# Two Helices on a Bacterial ATPase: Reading an Interface Through Its Substitutions

The target is an ATPase from Bacteria, and the sequence shown may be only one domain of it.

Target sequence: MEKYKERKWSGEKGKKFGKVDDPYLPWGGRQAIAICTTCKAIYQNKRWFFDEELYRRHFQEETTNRVTCPGCQKVQDHYYEGVLTLEGAFLAEHKDEILMLLNREAERVATKSPLDRVIQIIPEDGDRLIVETTTEKLAQRLGKAVYRAYKGDLDFRWSHMNKFVRVYWSR

The site combines loops, strands and a stretch of helix. Aromatic residues such as Tyr24, Tyr79, Tyr80 and Phe164 sit near acids (Asp77, Glu124, Asp125) and bases (Arg128, Arg157, Arg166). The binder is a 68-residue minibinder that meets this site with two helices.

Starting design: QQRERRFQIRRMARRIVRLLILLIEEIEYAIERGGRRGISRSTIRSLIRALIQLIKEIIAFIRFLRQQ

Predicted complex (target, then binder):
């Protein structure tokens, strides 16, 4: 019955992420409806979301703003706000299972939150995976998902000066 | 035209500054963990990865400045 120990790790630095000057968010004050031509997300009411039918309707309207959403821009620019490092002998033995869990969790998040994306997964030395994410929330969520499924050791390091988290998992 | 270019220059510069700060933090963490035994191989790879990303961003910035 090993418990998740978030309080021990996050209490000192995790609460220092207030409103941050994000170079991709200042355009987000726009009032007009926009669509992302890359991932088909829709911007309306200060939110990005997916709706296949609504996208189709707006796509046919010439006056609809056509943009690249912040999620796709961060992917294109390799602008990561989170890095999850997974390592250890258990990882080496169960790499495919862990990759499947990471991909499924990332897909589930992306369908509900277009701006939360995995940028890339970099394998190293057979016993290490590096996961870069567009948001610190996604890196934390992926680390917690792996911990929930396989336990091990989970640790967080927040940047003091930037909205950025380093998540470490090992087993 | 010039407003958009100036906006992109500022955005790219802010990305570079951010990556430099993240690299400095990675170095500080590596020193903290290394102690008397020195810096681990995985930590060195982390530092190299961070440096490569910074260099890639600088090259992209220079390339952008040379356009027009």
């Amino acid at each position: 019955m090993e418990k998740y120990k978030e309080r021990k790790w996050s209490g000192e630095k995790g609460k220092k992420f207030g409103k941050v000057d994000d170079p991709y968010l200042p355009w987000g004050g726009r009032q007009a409806i926009a669509i992302c031509t890359t991932c088909k997300a829709i911007y309306q009411n200060k939110r990005w979301f997916f709706d296949e039918e609504l996208y189709r309707r707006h796509f046919q309207e010439e006056t609809t703003n056509r943009v690249t959403c912040p999620g796709c821009q961060k992917v294109q620019d390799h602008y990561y706000e989170g890095v999850l490092t997974l390592e250890g002998a258990f990882l080496a033995e169960h790499k495919d299972e862990i990759l499947m869990l990471l991909n499924r969790e990332a897909e589930r998040v992306a369908t509900k939150s277009p701006l939360d994306r995995v940028i890339q997964i970099i394998p190293e030395d057979g016993d290490r995976l590096i996961v870069e994410t567009t948001t610190e929330k996604l890196a934390q969520r992926l680390g917690k998902a792996v911990y929930r499924a396989y336990k091990g050791d989970l640790d967080f390091r927040w940047s003091h000066m930037n909205k950025f988290v380093r998540v470490y998992w090992s087993r | 035209q010039q407003r958009e270019r100036r906006f992109q220059i500022r955005r790219m510069a802010r990305r570079i500054v951010r990556l430099l700060i993240l690299l400095i933090e990675e170095i500080e963490y590596a020193i903290e963990r290394g102690g008397r035994r020195g810096i681990s191989r995985s930590t060195i790879r982390s530092l190299i990865r961070a440096l490569i990303q910074l260099i890639k961003e600088i090259i992209a910035f220079i390339r952008f400045l040379r356009q027009q």

Structures and outcomes alike are computed, not measured: each effect on binding is read from how a structure prediction model scores the interface. Whether any of these designs really binds is unknown. Each round changes the working design, the best one so far.

## The first helix, from Pro23 to Phe164

What happens when Arg14 to Lys and Leu22 to Ile are made together on the first helix? The predicted effect is roughly neutral, and the working design stays as it is. Binder Arg14 rests against the target's Pro23, while Lys14 leaves it and comes only marginally near Val20. Leu22 touches Asn162 and Phe164; Ile22 touches Tyr80 and Phe164, and its backbone still hydrogen-bonds to Arg166. Both substitutions keep the character of the side chain, which may be why so little changes.

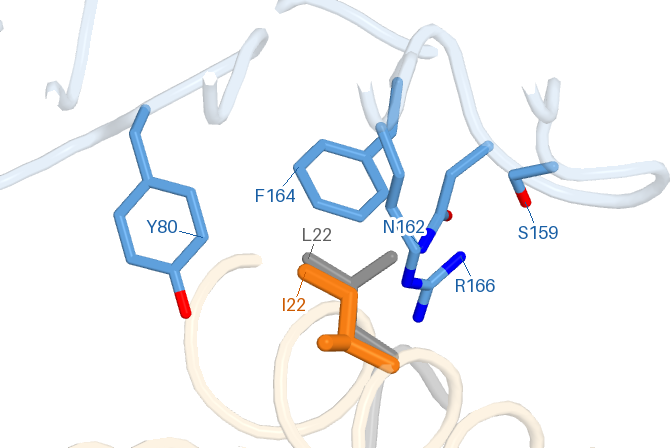
Leu22 to Ile, with the old side chain in gray, the new one in orange, and target residues Tyr80, Ser159, Asn162, Phe164 and Arg166 in blue. Each close-up shows one of several predicted models, with close polar atoms joined by dashes; the description keeps to bonds found in a majority of the models.

What if Arg11 becomes Lys and Arg18 becomes Pro? This pair is strongly disfavored by the calculation, so the working design is kept. Arg11 had lain against target Tyr24, hydrogen-bonded to Gln73 and paired with Asp77. Arg18 had contacted and hydrogen-bonded to Tyr79, and its side chain had reached the backbone of Tyr80 and Lys163. Now the model cannot place the binder reliably, so there are no new contacts to read. Proline tends to disrupt helices, which may contribute, but the round does not separate the two substitutions.

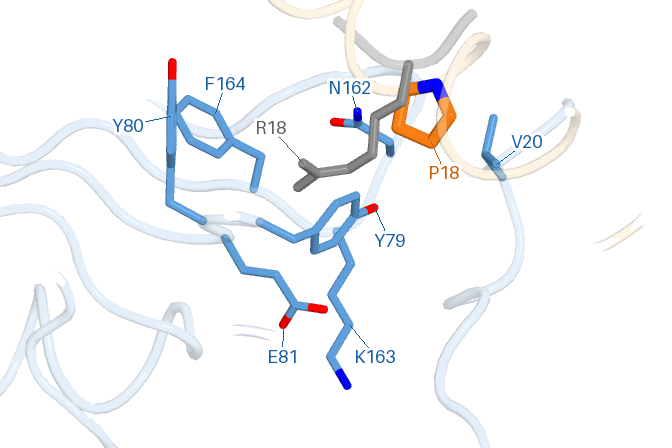
Arg18 to Pro, with target residues including Tyr79, Tyr80, Asn162 and Lys163.

## The charged strand around Asp125 and Arg128

How does the design respond to Arg15 to Ile on the first helix, with Arg45 to Glu and Gln53 to Val on the second? The three together are predicted to impair binding, and they are not carried forward. Arg15 hydrogen-bonds to target Tyr24 and pairs with Asp77; Ile15 keeps only nonpolar contact with Tyr24 and Tyr79. Arg45 pairs with Asp125, whereas Glu45 pairs with Arg128 but sits close to the acids Glu124 and Asp125. Val53 still touches His78 and Tyr80, as Gln53 did. Losing positive charge beside target acids is a likely cause, though the shares are unknown.

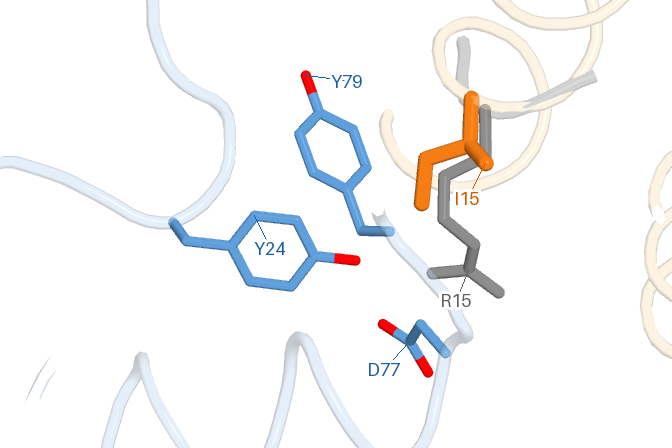
Arg15 to Ile, with target residues Tyr24, Asp77 and Tyr79.

Can a different pair on the second helix, Ser42 to Asp and Arg45 to Glu, do better? The predicted effect is negative, and the working design stands. Ser42 merely touches target Arg128, while Asp42 forms a salt bridge with it. Glu45, however, gives up the Asp125 salt bridge and again lies near Glu124 and Asp125. The new salt bridge probably does not make up for placing an acid beside acids.

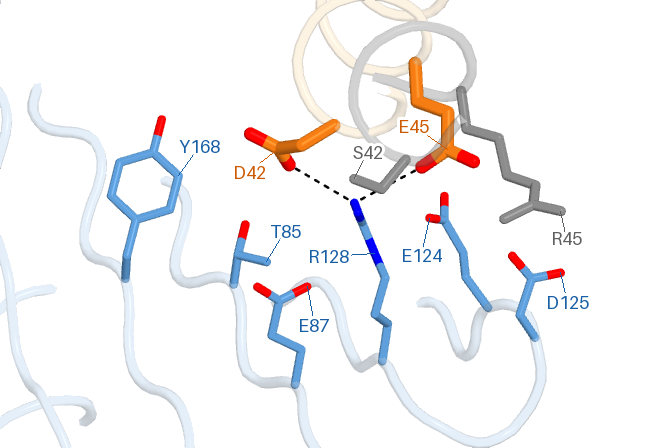
Ser42 to Asp and Arg45 to Glu, with target residues including Glu124, Asp125 and Arg128.

## Across both helices, from Asp77 to Glu124

What do Arg18 to Tyr and Glu57 to Lys do, one on each helix? Binding is predicted to be much weaker, so neither is kept. Tyr18 touches target Tyr79 and Asn162 and still hydrogen-bonds to the backbone of Tyr80, but the links to Tyr79 and Lys163 are gone. Lys57 gains contact with Asp77 and a hydrogen bond to its backbone, where Glu57 had almost nothing. Elsewhere, Arg15 loses its hydrogen bond to Tyr24. These mixed contacts do not explain so large a drop.

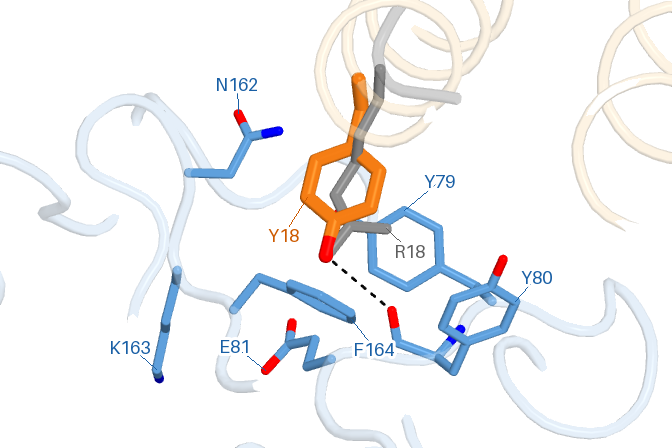
Arg18 to Tyr, with target residues including Tyr79, Tyr80, Asn162 and Lys163.

Is there room on the second helix for Ser42 to Trp, made with Gln53 to Thr? The calculation disfavors the pair heavily, and the working design remains. Trp42 touches target Arg128, just as Ser42 does. Thr53 loses His78 and keeps only a marginal contact with Tyr80, and the neighboring Arg49 loses its salt bridge with Glu124. Trp is far bulkier than Ser and may disturb its surroundings, but Thr53 could share the blame.

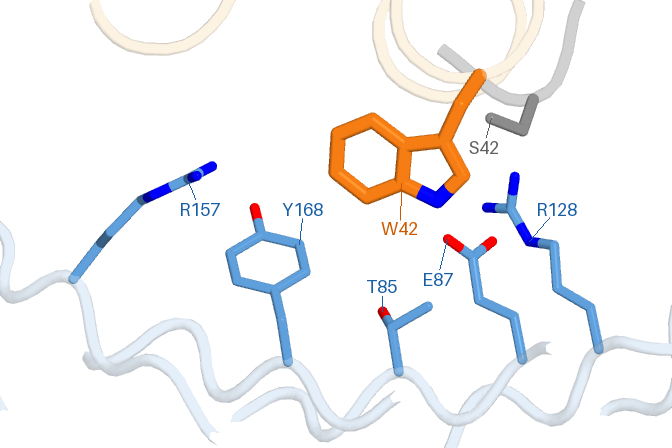
Ser42 to Trp, with target residues including Glu87, Arg128, Arg157 and Tyr168.

What follows from Leu19 to Lys on the first helix and Arg49 to Asp on the second? The predicted effect is strongly negative, and both are dropped. Lys19 gains contact with target Tyr80, which Leu19 only grazes. Arg49 pairs with Glu124 and lies against Ile130; Asp49 has neither contact and places a like charge near Glu124. That repulsion is a plausible reason, although Lys19 changes at the same time.

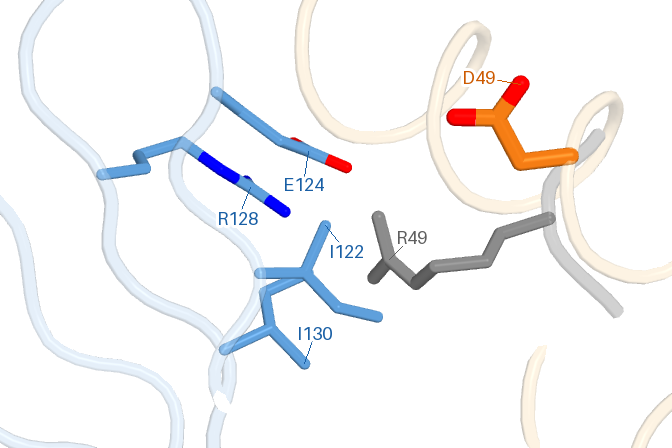
Arg49 to Asp, with target residues Ile122, Glu124, Arg128 and Ile130.

What if Arg18 to Leu, Arg49 to Glu and Glu57 to Asp are combined? Binding is again predicted to be far worse, and the working design does not change. The model finds no dependable placement for the binder, so the new side chains have no contacts to interpret. What disappears includes Arg18's hydrogen bonds around target Tyr79 and Arg49's salt bridge with Glu124. Removing two positive charges may well hurt, but no single substitution can be blamed.

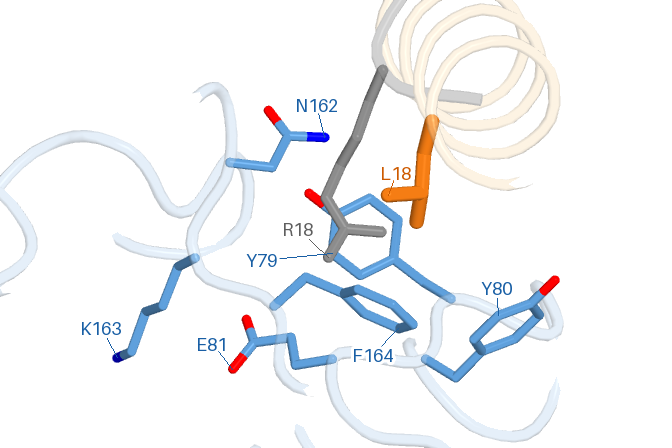
Arg18 to Leu, with target residues including Tyr79, Tyr80, Asn162 and Lys163.

## The Pro23 loop, His78 and Phe164

How does the first helix take Arg11 to Met, Arg18 to Gln and Leu22 to Lys? The trio is predicted to impair binding severely, and it is not adopted. The binder shifts on the target. Met11 touches Pro23 but loses Gln73 and Asp77. Gln18 hydrogen-bonds to the backbone of Asp21 and touches Pro23 and Tyr79. Lys22 reaches the backbone of Tyr80 and still touches Phe164, but its own backbone no longer bonds to Arg166. A charged side chain probably suits the spot beside Phe164 less well than Leu, though the other two changes cloud the picture.

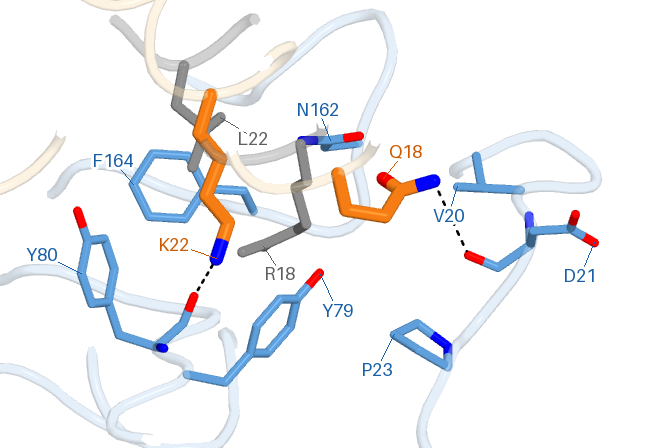
Arg18 to Gln and Leu22 to Lys, with target residues including Asp21, Pro23, Tyr79, Tyr80 and Phe164.

What about Arg14 to Val, Arg18 to Thr and Gln53 to His? The predicted effect is negative, so the working design holds. Val14 stays against target Pro23. His53 adds hydrogen bonds to Tyr80 and to the backbone of His78. Thr18 touches Tyr79 but makes none of Arg18's hydrogen bonds, and Arg11 loses Gln73 and Asp77. The shorter Thr may simply reach too little.

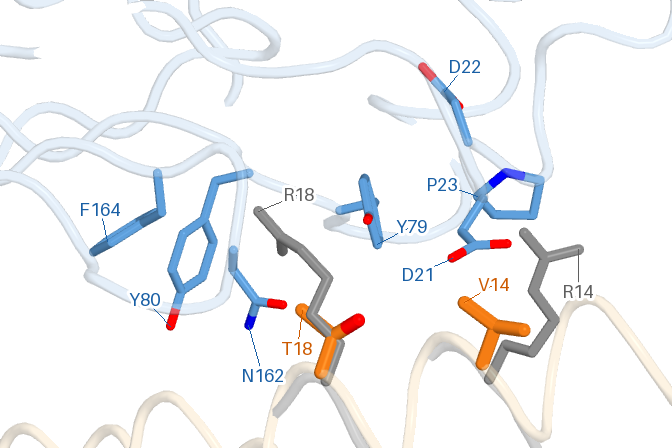
Arg14 to Val and Arg18 to Thr, with target residues including Pro23, Tyr79, Tyr80 and Asn162.

What do Leu22 to Ile, Gln53 to Asn and Glu57 to His achieve together? They are predicted to improve binding, and all three enter the working design. Ile22 touches target Tyr80 and Phe164 and keeps its backbone hydrogen bond to Arg166. Asn53 hydrogen-bonds to the backbone of His78, and His57 does the same at Asp77. Arg11 and Arg15 now reach backbone in the Pro23 loop, though Arg11 gives up Gln73 and Asp77. The new polar contacts with the target's backbone may help. Ile22 looked neutral beside Lys14, but nothing here isolates the source of the gain.

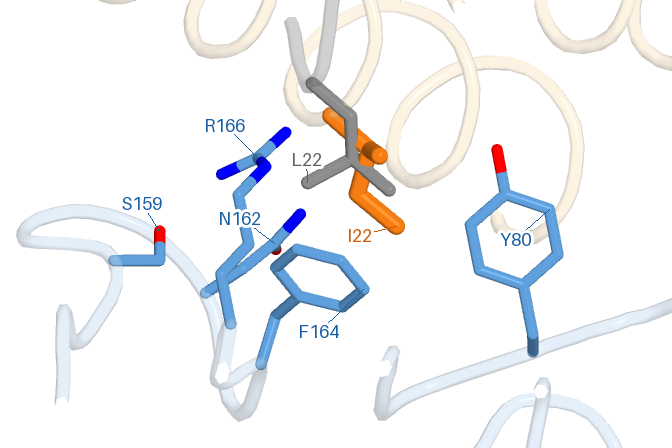
Leu22 to Ile, with target residues Tyr80, Ser159, Asn162, Phe164 and Arg166.

## The first helix, from Trp27 to Tyr168

Do Arg3 to Gln and Arg33 to Lys matter, toward the two ends of the first helix? The calculation sees almost no difference, and the working design is unchanged. Neither Arg3 nor Gln3 holds a lasting contact with the target, and Arg33 only brushes Tyr168, which Lys33 leaves. With so little contact at stake, a flat result is unsurprising.

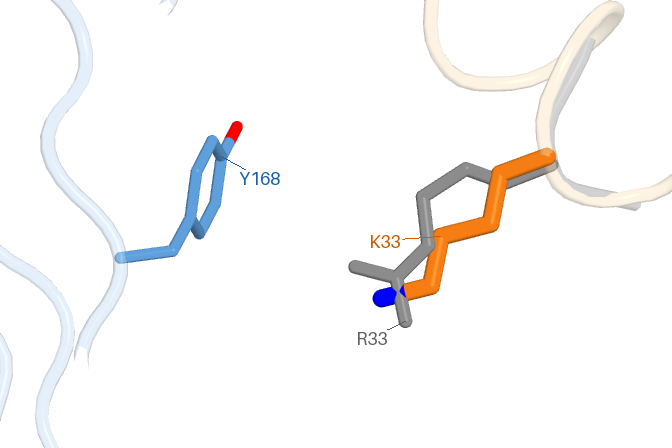
Arg33 to Lys, with target residue Tyr168.

What if Arg11 becomes Gln and Arg18 becomes Asn? The pair is favored by the calculation and joins the working design. Arg11 had reached the backbone of target Pro23 and Tyr24; Gln11 hydrogen-bonds to the backbone of Asp22, Pro23 and Leu25. Arg18 had paired with Glu81 and touched Pro23, Tyr79 and Asn162. Asn18 drops the salt bridge but hydrogen-bonds to Tyr79, still touches Asn162 and keeps a backbone hydrogen bond to it. Arg3 and Glu4 now lie against Trp27, and Phe7 against Leu25. Small polar side chains seem to suit these spots, but the two contributions are not separated.

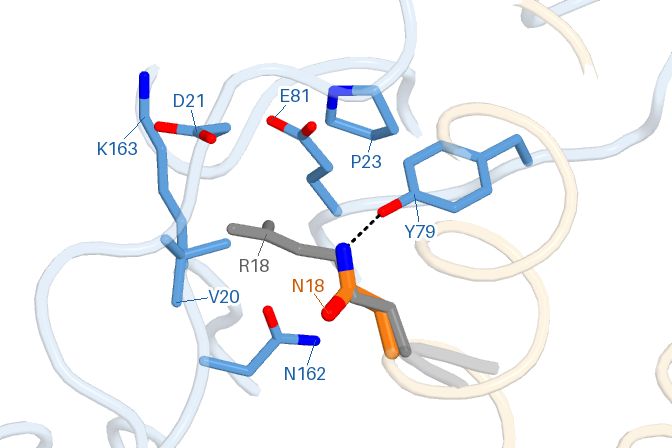
Arg18 to Asn, with target residues including Pro23, Tyr79, Glu81 and Asn162.

Can the design absorb Asn18 to Glu, Ile22 to Phe and Arg49 to Val? Binding is predicted to be far worse, and the working design is retained. The binder shifts again. Glu18 pairs with target Lys163 and bonds to Tyr79 but loses Asn162. Phe22 touches Tyr79, Tyr80 and Phe164 without the backbone hydrogen bond to Arg166. Val49 touches His78 and gives up Glu124. An uncharged Val cannot replace that salt bridge, which may be part of the cause.

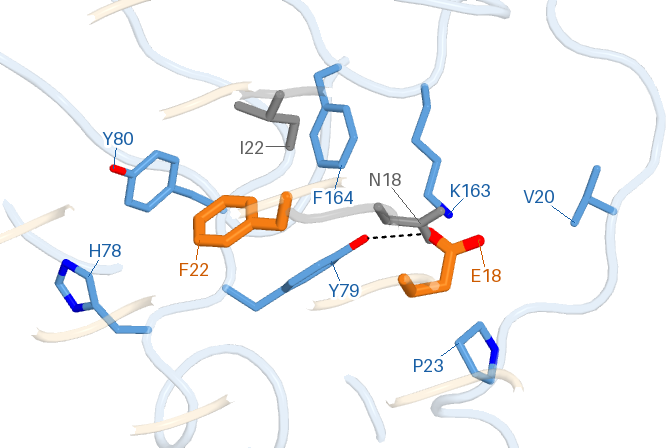
Asn18 to Glu and Ile22 to Phe, with target residues including Pro23, Tyr79, Tyr80, Lys163 and Phe164.

## Arg128, Arg157 and the Pro23 loop

What do Tyr29 to Ile and Ser42 to Arg bring? The predicted effect is about nil, and neither is carried forward. Ile29 touches target Arg157 and Arg166 but leaves Tyr168. Arg42 gains salt bridges with Glu87, Asp125 and Asp127, yet sits near the like charge of Arg128. Meanwhile Arg3 and Glu4 lose Trp27, and Phe7 loses Leu25. Gains and losses may roughly cancel.

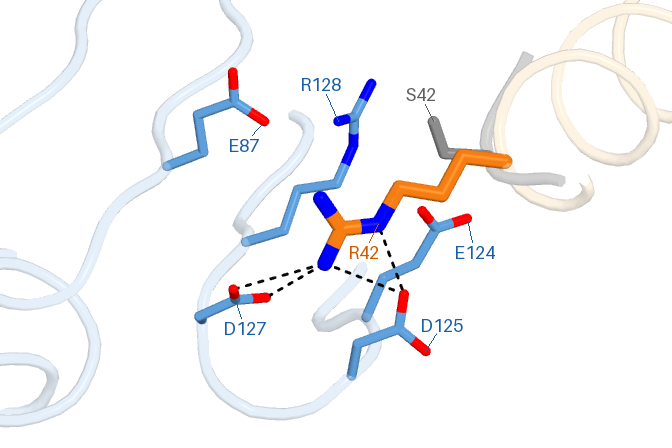
Ser42 to Arg, with target residues Glu87, Glu124, Asp125, Asp127 and Arg128.

And Gln11 to Lys with Asn53 to Leu? Predicted binding hardly moves, and the working design stays. Lys11 touches target Pro23 but loses the hydrogen bonds to the loop backbone. Leu53 swaps its hydrogen bond at His78 for contact with both His78 and Tyr80. The lost hydrogen bonds would suggest a decline, so the contacts do not explain this result.

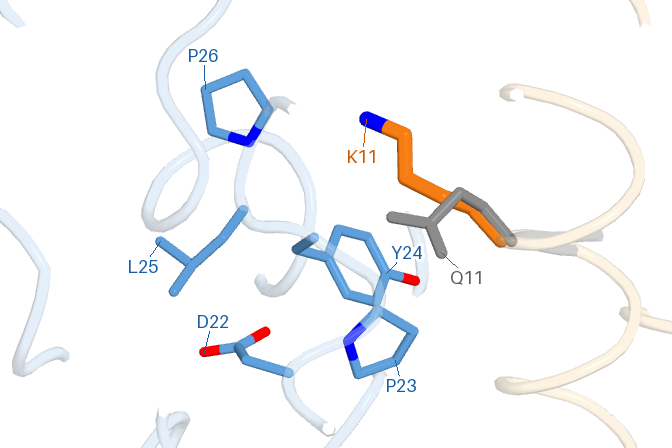
Gln11 to Lys, with target residues Asp22, Pro23, Tyr24, Leu25 and Pro26.

## The whole interface

The best design overall is the one carrying Gln11, Asn18, Ile22, Asn53 and His57. It is predicted to bind far better than the starting design.

Final design: QQRERRFQIRQMARRIVNLLIILIEEIEYAIERGGRRGISRSTIRSLIRALINLIKHIIAFIRFLRQQ

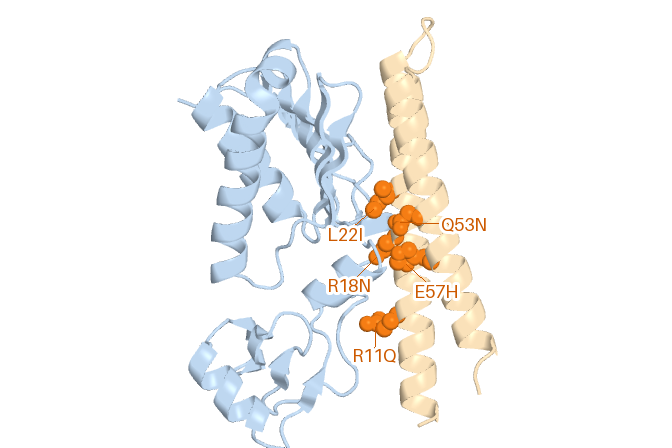
The whole final complex, with the target in pale blue, the binder in pale orange, and the side chains that differ from the start as orange spheres.

The predictions favor a first helix that offers polar side chains to the Pro23 loop and to Tyr79. At 11, Gln does well, though Lys scores about the same in its place. At 18, Asn is the one replacement found in a favored round; Pro, Tyr, Leu, Gln, Thr and Glu all appear in losing ones, always with partners. At 22, beside Phe164, an aliphatic Leu or Ile fits, while rounds with Lys or Phe fail.

Positive charge belongs near the target's acids: Arg15 by Asp77, and Arg45 and Arg49 by Glu124 and Asp125. Every round that removes one of these is disfavored, though never with that change alone. Acids at 45 or 49 look especially unwise.

At 53, Asn serves His78 well and Leu appears tolerated; at 57, His suits Asp77. At 42, Ser is sufficient and Arg seems acceptable, whereas the rounds with Trp or Asp lose. The two ends of the first helix, at 3 and 33, appear forgiving.